Interviewer: The target is a WYL domain-containing protein from Hahellaceae.

Target sequence: MAPIIQALKHAIDNRHLLQLKYHGGFRLVEPQVLGVFDGRHQLLSYQLAGFSESGDVPGWRRFDLSDASDLTVLPVTFDGPRPTRFDEPVGWDEVLAVVH

Starting binder: QEEEEESEDEEEEFYRLRQEFENLAEELEELKEKGILSEEDADGLEELIKIFAGNPELSPEDIKGPIEFLKKEIKRRIAAQ

Folding the sequences together gives this model.
Amino acid sequence: MAPIIQALKHAIDNRHLLQLKYHGGFRLVEPQVLGVFDGRHQLLSYQLAGFSESGDVPGWRRFDLSDASDLTVLPVTFDGPRPTRFDEPVGWDEVLAVVH
Amino acid sequence: QEEEEESEDEEEEFYRLRQEFENLAEELEELKEKGILSEEDADGLEELIKIFAGNPELSPEDIKGPIEFLKKEIKRRIAAQ
């Protein structure tokens, strides 16, 4: 758990794209906020490509880290925070990283 | 019979999508040579192509999105020059 948290903090701090497997499919995302929400480590991301049950890609997705696997920090960067309907991380129990 | 035809169709789709990755990599090299994209941008996107194309766990469905993302991202980075 701690090594993956540190890798995600690094990815967010340095604006790296991320690939992960989640609920049966691989996804390409911009990791935007990492924290604890409702007692669970969660990653708020903007999904650029890949599987989505809702079919709304690209778009905002929240991932429970306990359901994520094959997390790969990619060597390509993105431009920074996206305009979001979130003004700030509100409702998080703890915010561990936020993209700037 | 249908199983084999379905398998062959999927294999052909996979080869077609891999060809798209190679075409994108060639495009990136041309854009770099012409100075339209910086060396950093072109090399970074080419490295991303290698990661997607070299991952045997990705199905054709998994790589269609990355291809479309790459096409859009190349255009976006050209416009940002």
């Amino acid at each position: 758990m701690a090594p993956i948290i540190q890798a995600l903090k690094h990815a967010i701090d340095n604006r790296h794209l991320l690939q992960l497997k989640y609920h049966g499919g691989f996804r390409l995302v911009e990791p935007q906020v990492l924290g604890v929400f409702d007692g669970r480590h969660q990653l708020l991301s903007y999904q650029l490509a890949g599987f989505s049950e809702s079919g709304d890609v690209p778009g905002w997705r929240r991932f429970d880290l306990s359901d994520a696997s094959d997390l790969t920090v990619l060597p390509v960067t993105f431009d920074g925070p996206r305009p979001t309907r979130f003004d700030e991380p509100v409702g998080w129990d703890e915010v561990l990283a936020v993209v700037h | 019979q249908e199983e084999e035809e379905e398998s062959e169709d999927e294999e052909e789709e996979f080869y077609r999508l891999r060809q798209e990755f190679e075409n994108l990599a060639e495009e990136l090299e041309e854009l770099k040579e012409k100075g339209i994209l910086s060396e950093e941008d072109a090399d970074g996107l080419e490295e991303l192509i290698k990661i997607f194309a070299g991952n045997p766990e990705l199905s054709p469905e998994d790589i269609k999105g990355p291809i479309e993302f790459l096409k859009k991202e190349i255009k976006r980075r050209i416009a940002a020059q």

All structures and binding outcomes here are computed predictions, not measurements.

Would E47M/F69K likely compromise the binder's hold?

Designer: Yes, the predicted hold weakens. Binder E47 lies against target P75, and F69 against target L17, L28 and L48. The mutant has no reliable placement. Putting charged lysine among leucines is plausibly costly, though either mutation could be responsible.

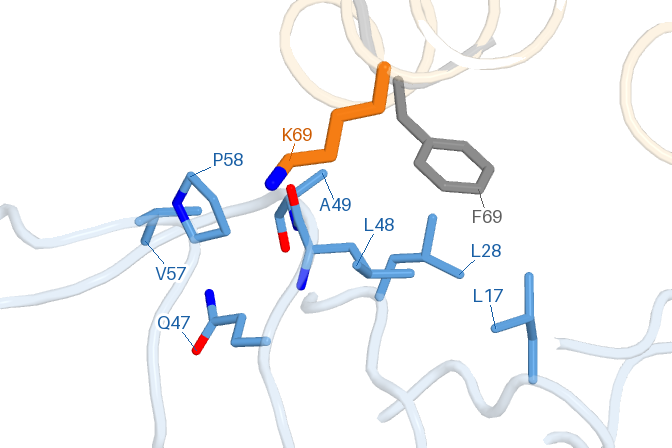
F69K overlaid on the parent's pose near target L17, L28 and L48, with the old side chain gray, the new orange and target residues blue. The close-ups each come from a single predicted structure, whose polar contacts are dashed; only those that persist from model to model count as bonds in the text.

Interviewer: Does E57L/R77T sacrifice binding strength?

Designer: Yes, predicted strength drops. Binder E57, in a loop, touches target F26 near the like-charged D70, while binder R77 hydrogen-bonds to the backbone of target T77. Losing that bond may outweigh any relief from repulsion, but the new contacts are uncertain.

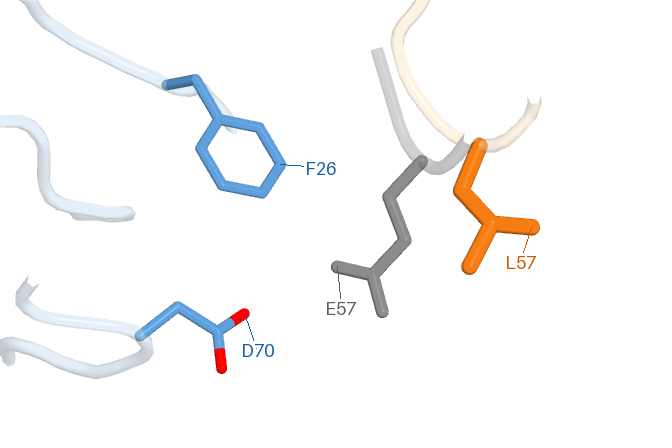
E57L overlaid on the parent's pose, beside target F26 and D70.

Interviewer: If we introduce G44A, should we expect improvement?

Designer: Yes, a large improvement is expected, and this becomes the parent. In helix 2, glycine grazes target V76, and alanine grazes both P75 and V76. Binder L48 also gains target P75, and E57 forms a salt bridge with target K21. Alanine may help by steadying the helix.

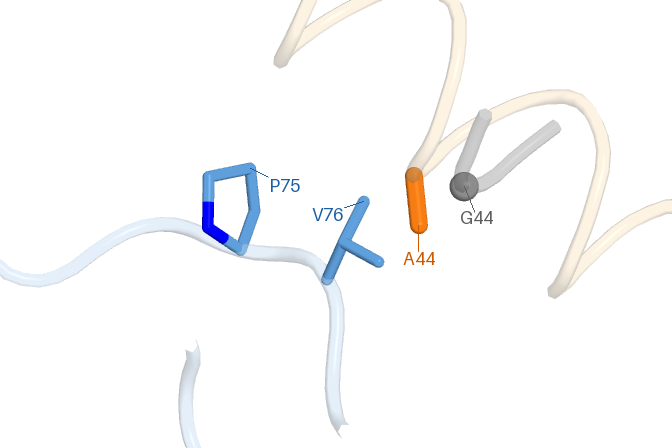
G44A beside target P75 and V76.

Interviewer: Is binding lower or higher after L45I/R76Q?

Designer: Much lower, as predicted, with no dependable arrangement. Binder L45 brushes target V76, and R76 forms a salt bridge with target D79. Glutamine lacks the charge for that pairing, and isoleucine may suit the helix less well.

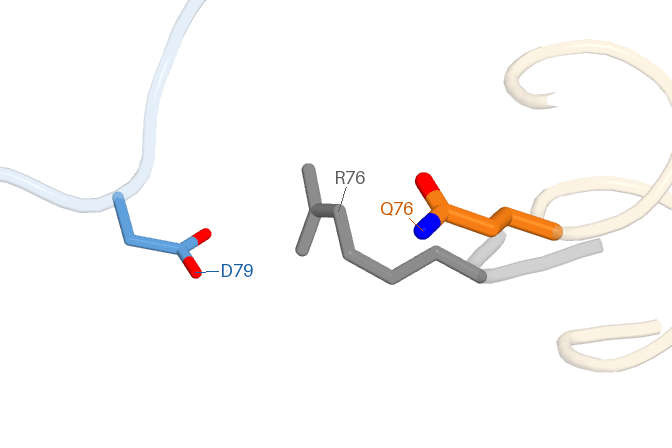
R76Q beside target D79.

Interviewer: Is the E57L/R77L mutant a better binder than the parent?

Designer: No, it is predicted to be far poorer, and its placement is unclear. Leucine side chains can supply neither E57's salt bridge to target K21 nor R77's hydrogen bond to target T77, so both losses may matter.

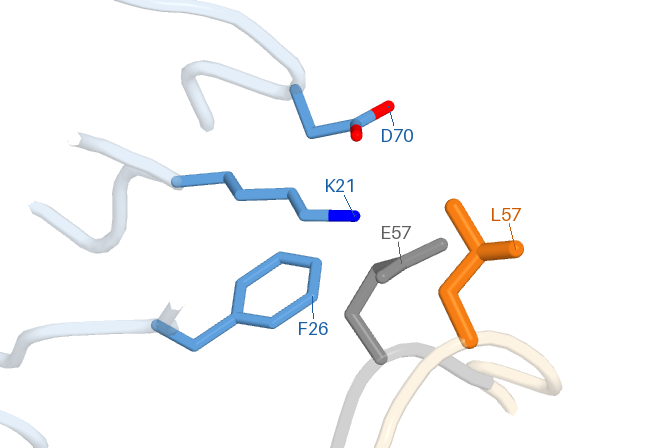
E57L near target K21, F26 and D70.

Interviewer: What is your verdict on F52M: help, hindrance or neither?

Designer: A major predicted hindrance. Binder F52 rests against target F26 and L28, whereas the mutant finds no convincing fit. This patch seems to prefer a broad, rigid ring to a flexible chain.

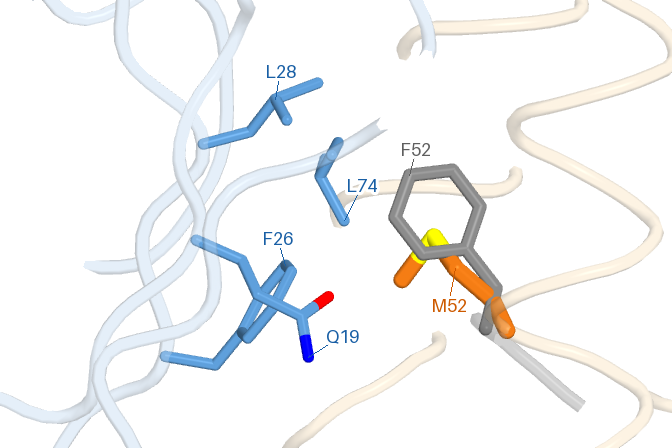
F52M near target Q19, F26, L28 and L74.

Interviewer: Would E47W/L58V likely compromise the hold?

Designer: Yes, severely, in the prediction. Binder E47 meets target P75 and L58 meets target F26, but the mutant cannot be placed reliably. Tryptophan might crowd its site, or the shorter valine might fail to reach.

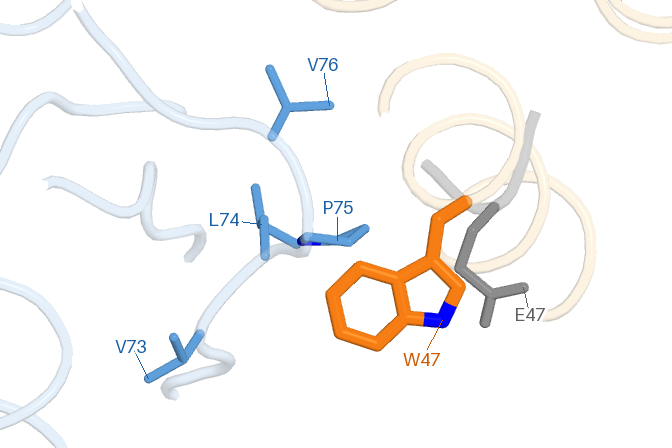
E47W overlaid on the parent's pose, near target L74, P75 and V76.

Interviewer: Does I51M sacrifice binding strength?

Designer: Yes, predicted strength falls sharply. Both side chains touch target L74 and P75, but elsewhere binder L48, E57 and P66 lose their packing against target P75, K21 and F26, respectively. That suggests a wider shift in this parent's fit.

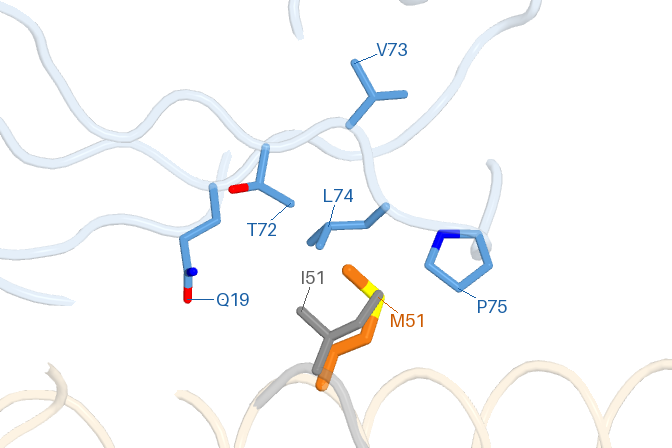
I51M near target Q19, L74 and P75.

Interviewer: With E61D/F69W, should we expect improvement?

Designer: Yes, improvement is expected, and both mutations carry forward. Binder W69 keeps phenylalanine's contacts with target L17, L28 and L48, while position 61 has no steady contact either way. Binder A44 and P66 gain packing against target V76 and A49, although binder L48, F52 and E57 lose theirs against target P75, L28 and K21. The larger ring may cover the leucines better, but its effect is not isolated.

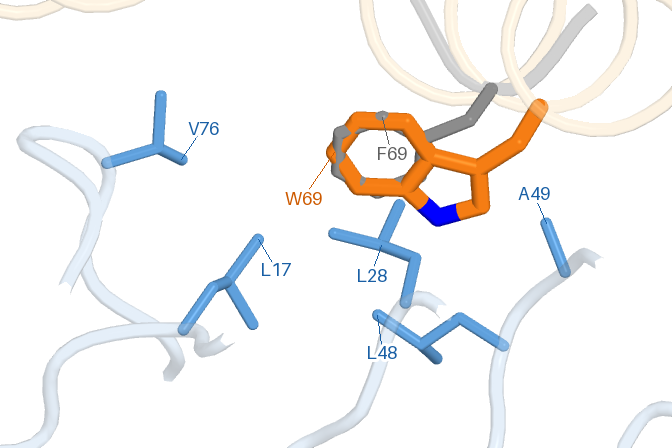
F69W beside target L17, L28 and L48.

Interviewer: Is binding lower or higher after E22A/I51M?

Designer: Neither; predicted binding is essentially the same, so the parent stays. Binder position 22 makes no lasting target contact before or after, and M51 retains isoleucine's contacts with target L74 and P75.

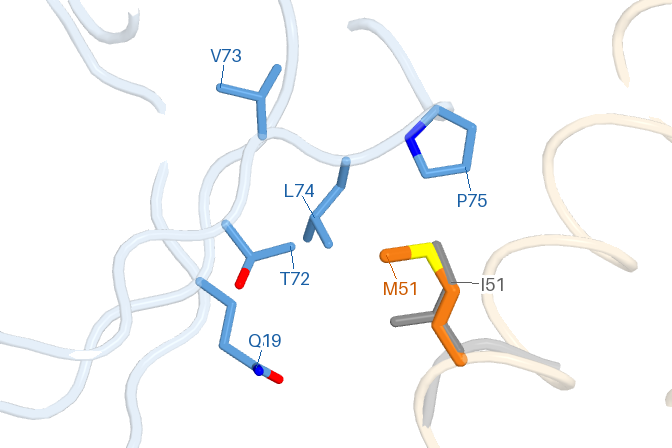
I51M beside target L74 and P75.

Interviewer: Is L48F/N55D a better binder than the parent?

Designer: No, it is modelled as far poorer. Binder F48 keeps target L74 and V76 and adds L28, while D55 loses asparagine's faint touch on target Q19. Binder F52 gains target Q19 and L74, but P66 loses target A49. The extra bulk may shift the binder, or the new charge may be unfavorable. Added contacts need not mean a better fit.

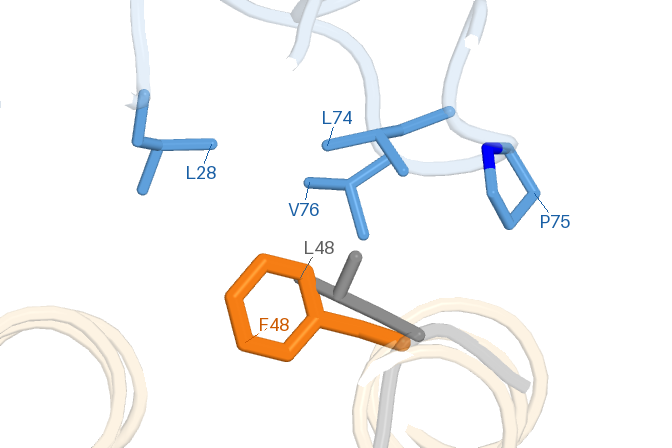
L48F near target L28, L74 and V76.

Interviewer: Is L45D/L48I a help, a hindrance or neither?

Designer: A large predicted hindrance, leaving no trustworthy pose. Both binder leucines lie against target V76, and binder L48 also meets target L74. Aspartate brings charge to a nonpolar patch, and isoleucine branches closer to the backbone; either could spoil the packing.

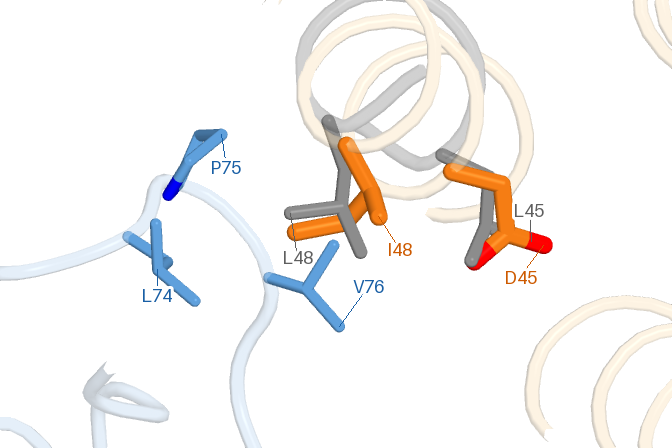
L45D/L48I overlaid on the parent's pose, near target L74, P75 and V76.

Interviewer: Would E3T likely compromise the hold?

Designer: Unlikely; the predicted hold stays about the same, and the parent is kept. Neither side chain at this helix 1 position steadily engages the target.

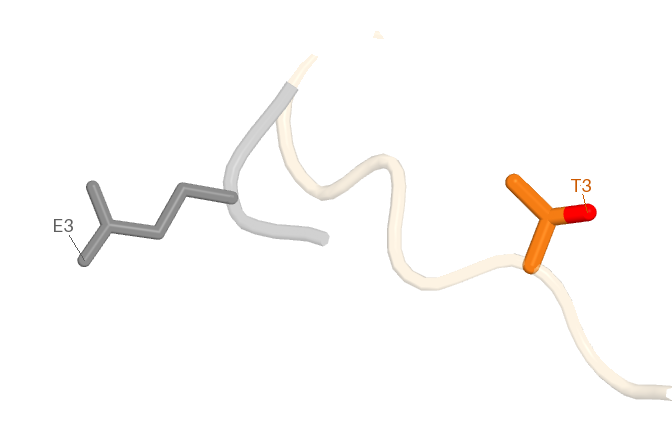
E3T with the parent overlaid on the mutant's pose and no target residue close enough to draw.

Interviewer: Does I51M alone sacrifice strength in the current parent?

Designer: No, predicted strength is preserved, though the mutation is not adopted. Methionine again keeps the contacts with target L74 and P75. Its cost before E61D/F69W evidently depends on the surrounding sequence, in a way these local contacts don't explain.

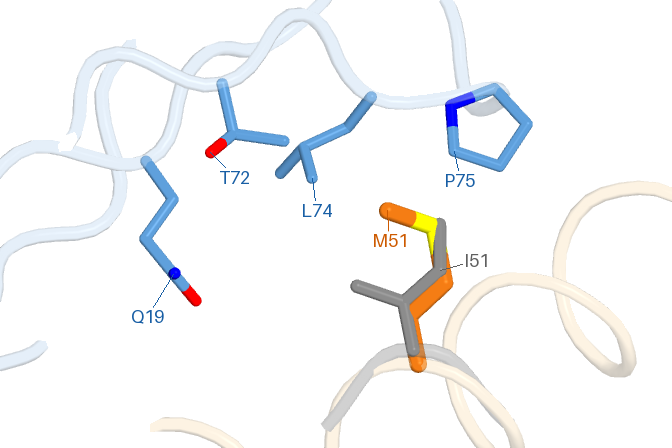
I51M near target Q19, T72, L74 and P75.

Interviewer: If we introduce L45I/R77E, should we expect improvement?

Designer: No, expect a steep decline, with the binder's position unresolved. Binder L45 contacts target V76, and R77 bonds to the backbone of target T77. Glutamate cannot donate a hydrogen bond as arginine does, though the reshaped side chain at 45 may also contribute.

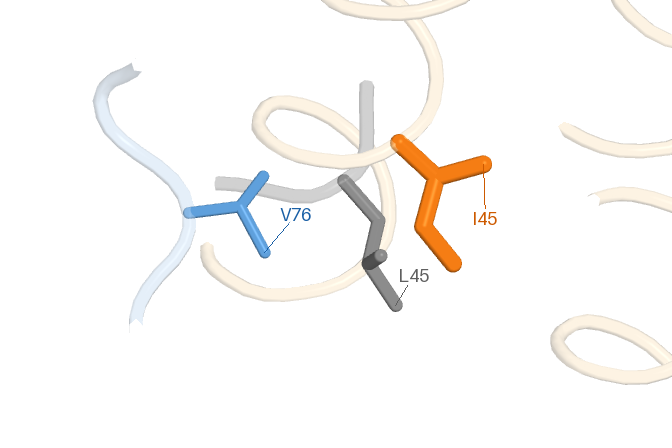
L45I beside target V76.

Interviewer: Is binding lower or higher after L48W/P66W?

Designer: Far lower, by prediction. Binder L48 fits against target L74 and V76, and P66 against target F26 and A49. No credible complex emerges for the mutant, perhaps because one or both sites lack room for tryptophan.

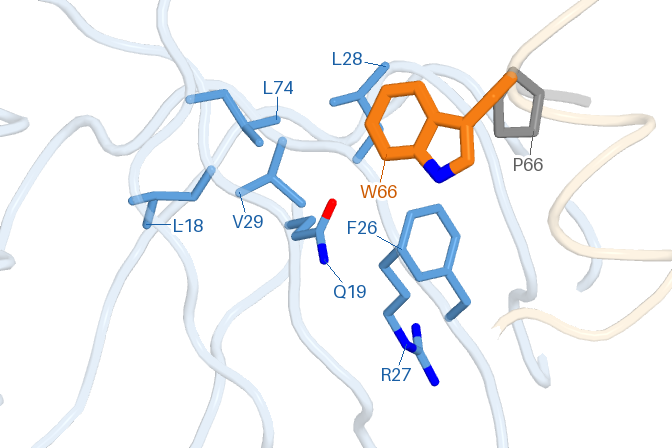
P66W overlaid on the parent's pose, near target Q19, F26 and L28.

Interviewer: Is F52W/G65M a better binder than the parent?

Designer: Yes, it is predicted to be better and becomes the parent. Where binder F52 touches target F26, W52 lies against target L28 and hydrogen-bonds to Q19, as its ring NH allows. In helix 3, G65 only skims target A49, whereas M65 reaches across target A49, G50 and V57. The gain could come from either mutation or both.

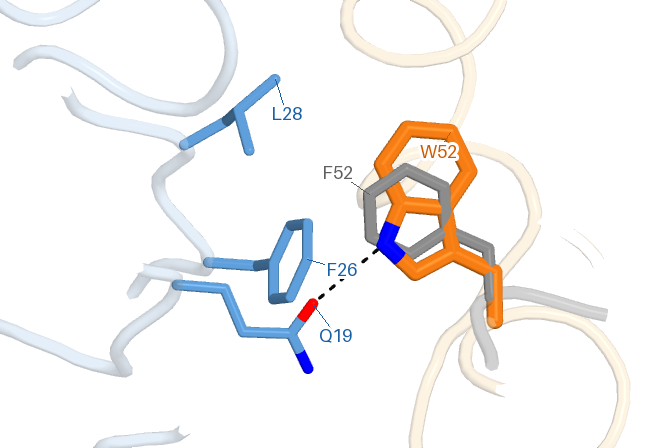
F52W near target Q19, F26 and L28.

Interviewer: And your verdict on Y15D: help, hindrance or neither?

Designer: Neither, really, in the prediction, so the parent stands. Binder position 15 is in helix 1, without a persistent target contact as tyrosine or aspartate.

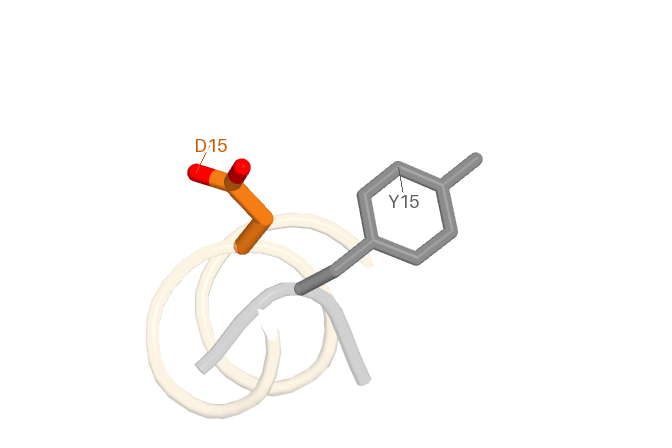
Y15D, with no target residue close enough to draw.

Interviewer: Which design is best overall?

Designer: The one carrying G44A/F52W/E61D/G65M/F69W. It is predicted to bind far better than the start, with a confidently modelled interface.

Its sequence: QEEEEESEDEEEEFYRLRQEFENLAEELEELKEKGILSEEDADALEELIKIWAGNPELSPDDIKMPIEWLKKEIKRRIAAQ

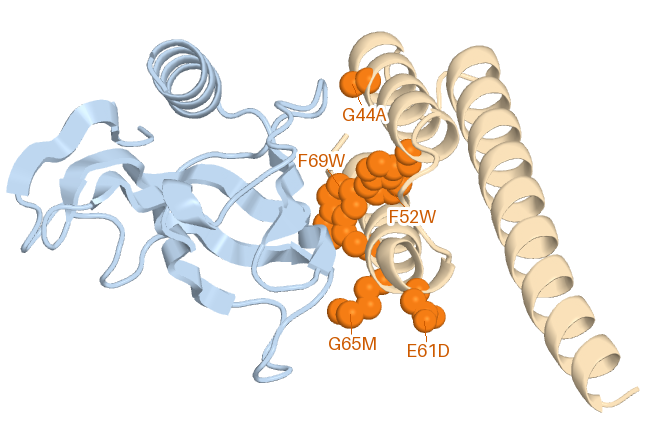
The whole final complex, with the target pale blue, the binder pale orange and side chains that differ from the start as orange spheres.

Interviewer: What does this target want from a binder?

Designer: The predictions favor a largely nonpolar face on helices 2 and 3. Against the target loop from L74 to V76, they favor alanine over glycine at binder position 44, leucines at 45 and 48, and isoleucine at 51, with E47 alongside. Methionine at 51 is tolerated only in some backgrounds.

They favor aromatic rings at binder positions 52 and 69, with tryptophans in the best design reaching target Q19 and the patch of L17, L28 and L48. That design also places methionine at 65 against target A49, G50 and V57, and binder L58, D62, I63 and P66 around target F26. Binder arginines at 76 and 77 supply a salt bridge to target D79 and a hydrogen bond to the target backbone.

The predictions argue against methionine at binder position 52. Less certainly, since these mutations come in pairs, they also discourage charge at 45 or 69, bulky rings at 47, 48 or 66, and replacing either arginine. The helix 1 mutations tried offer no predicted gain.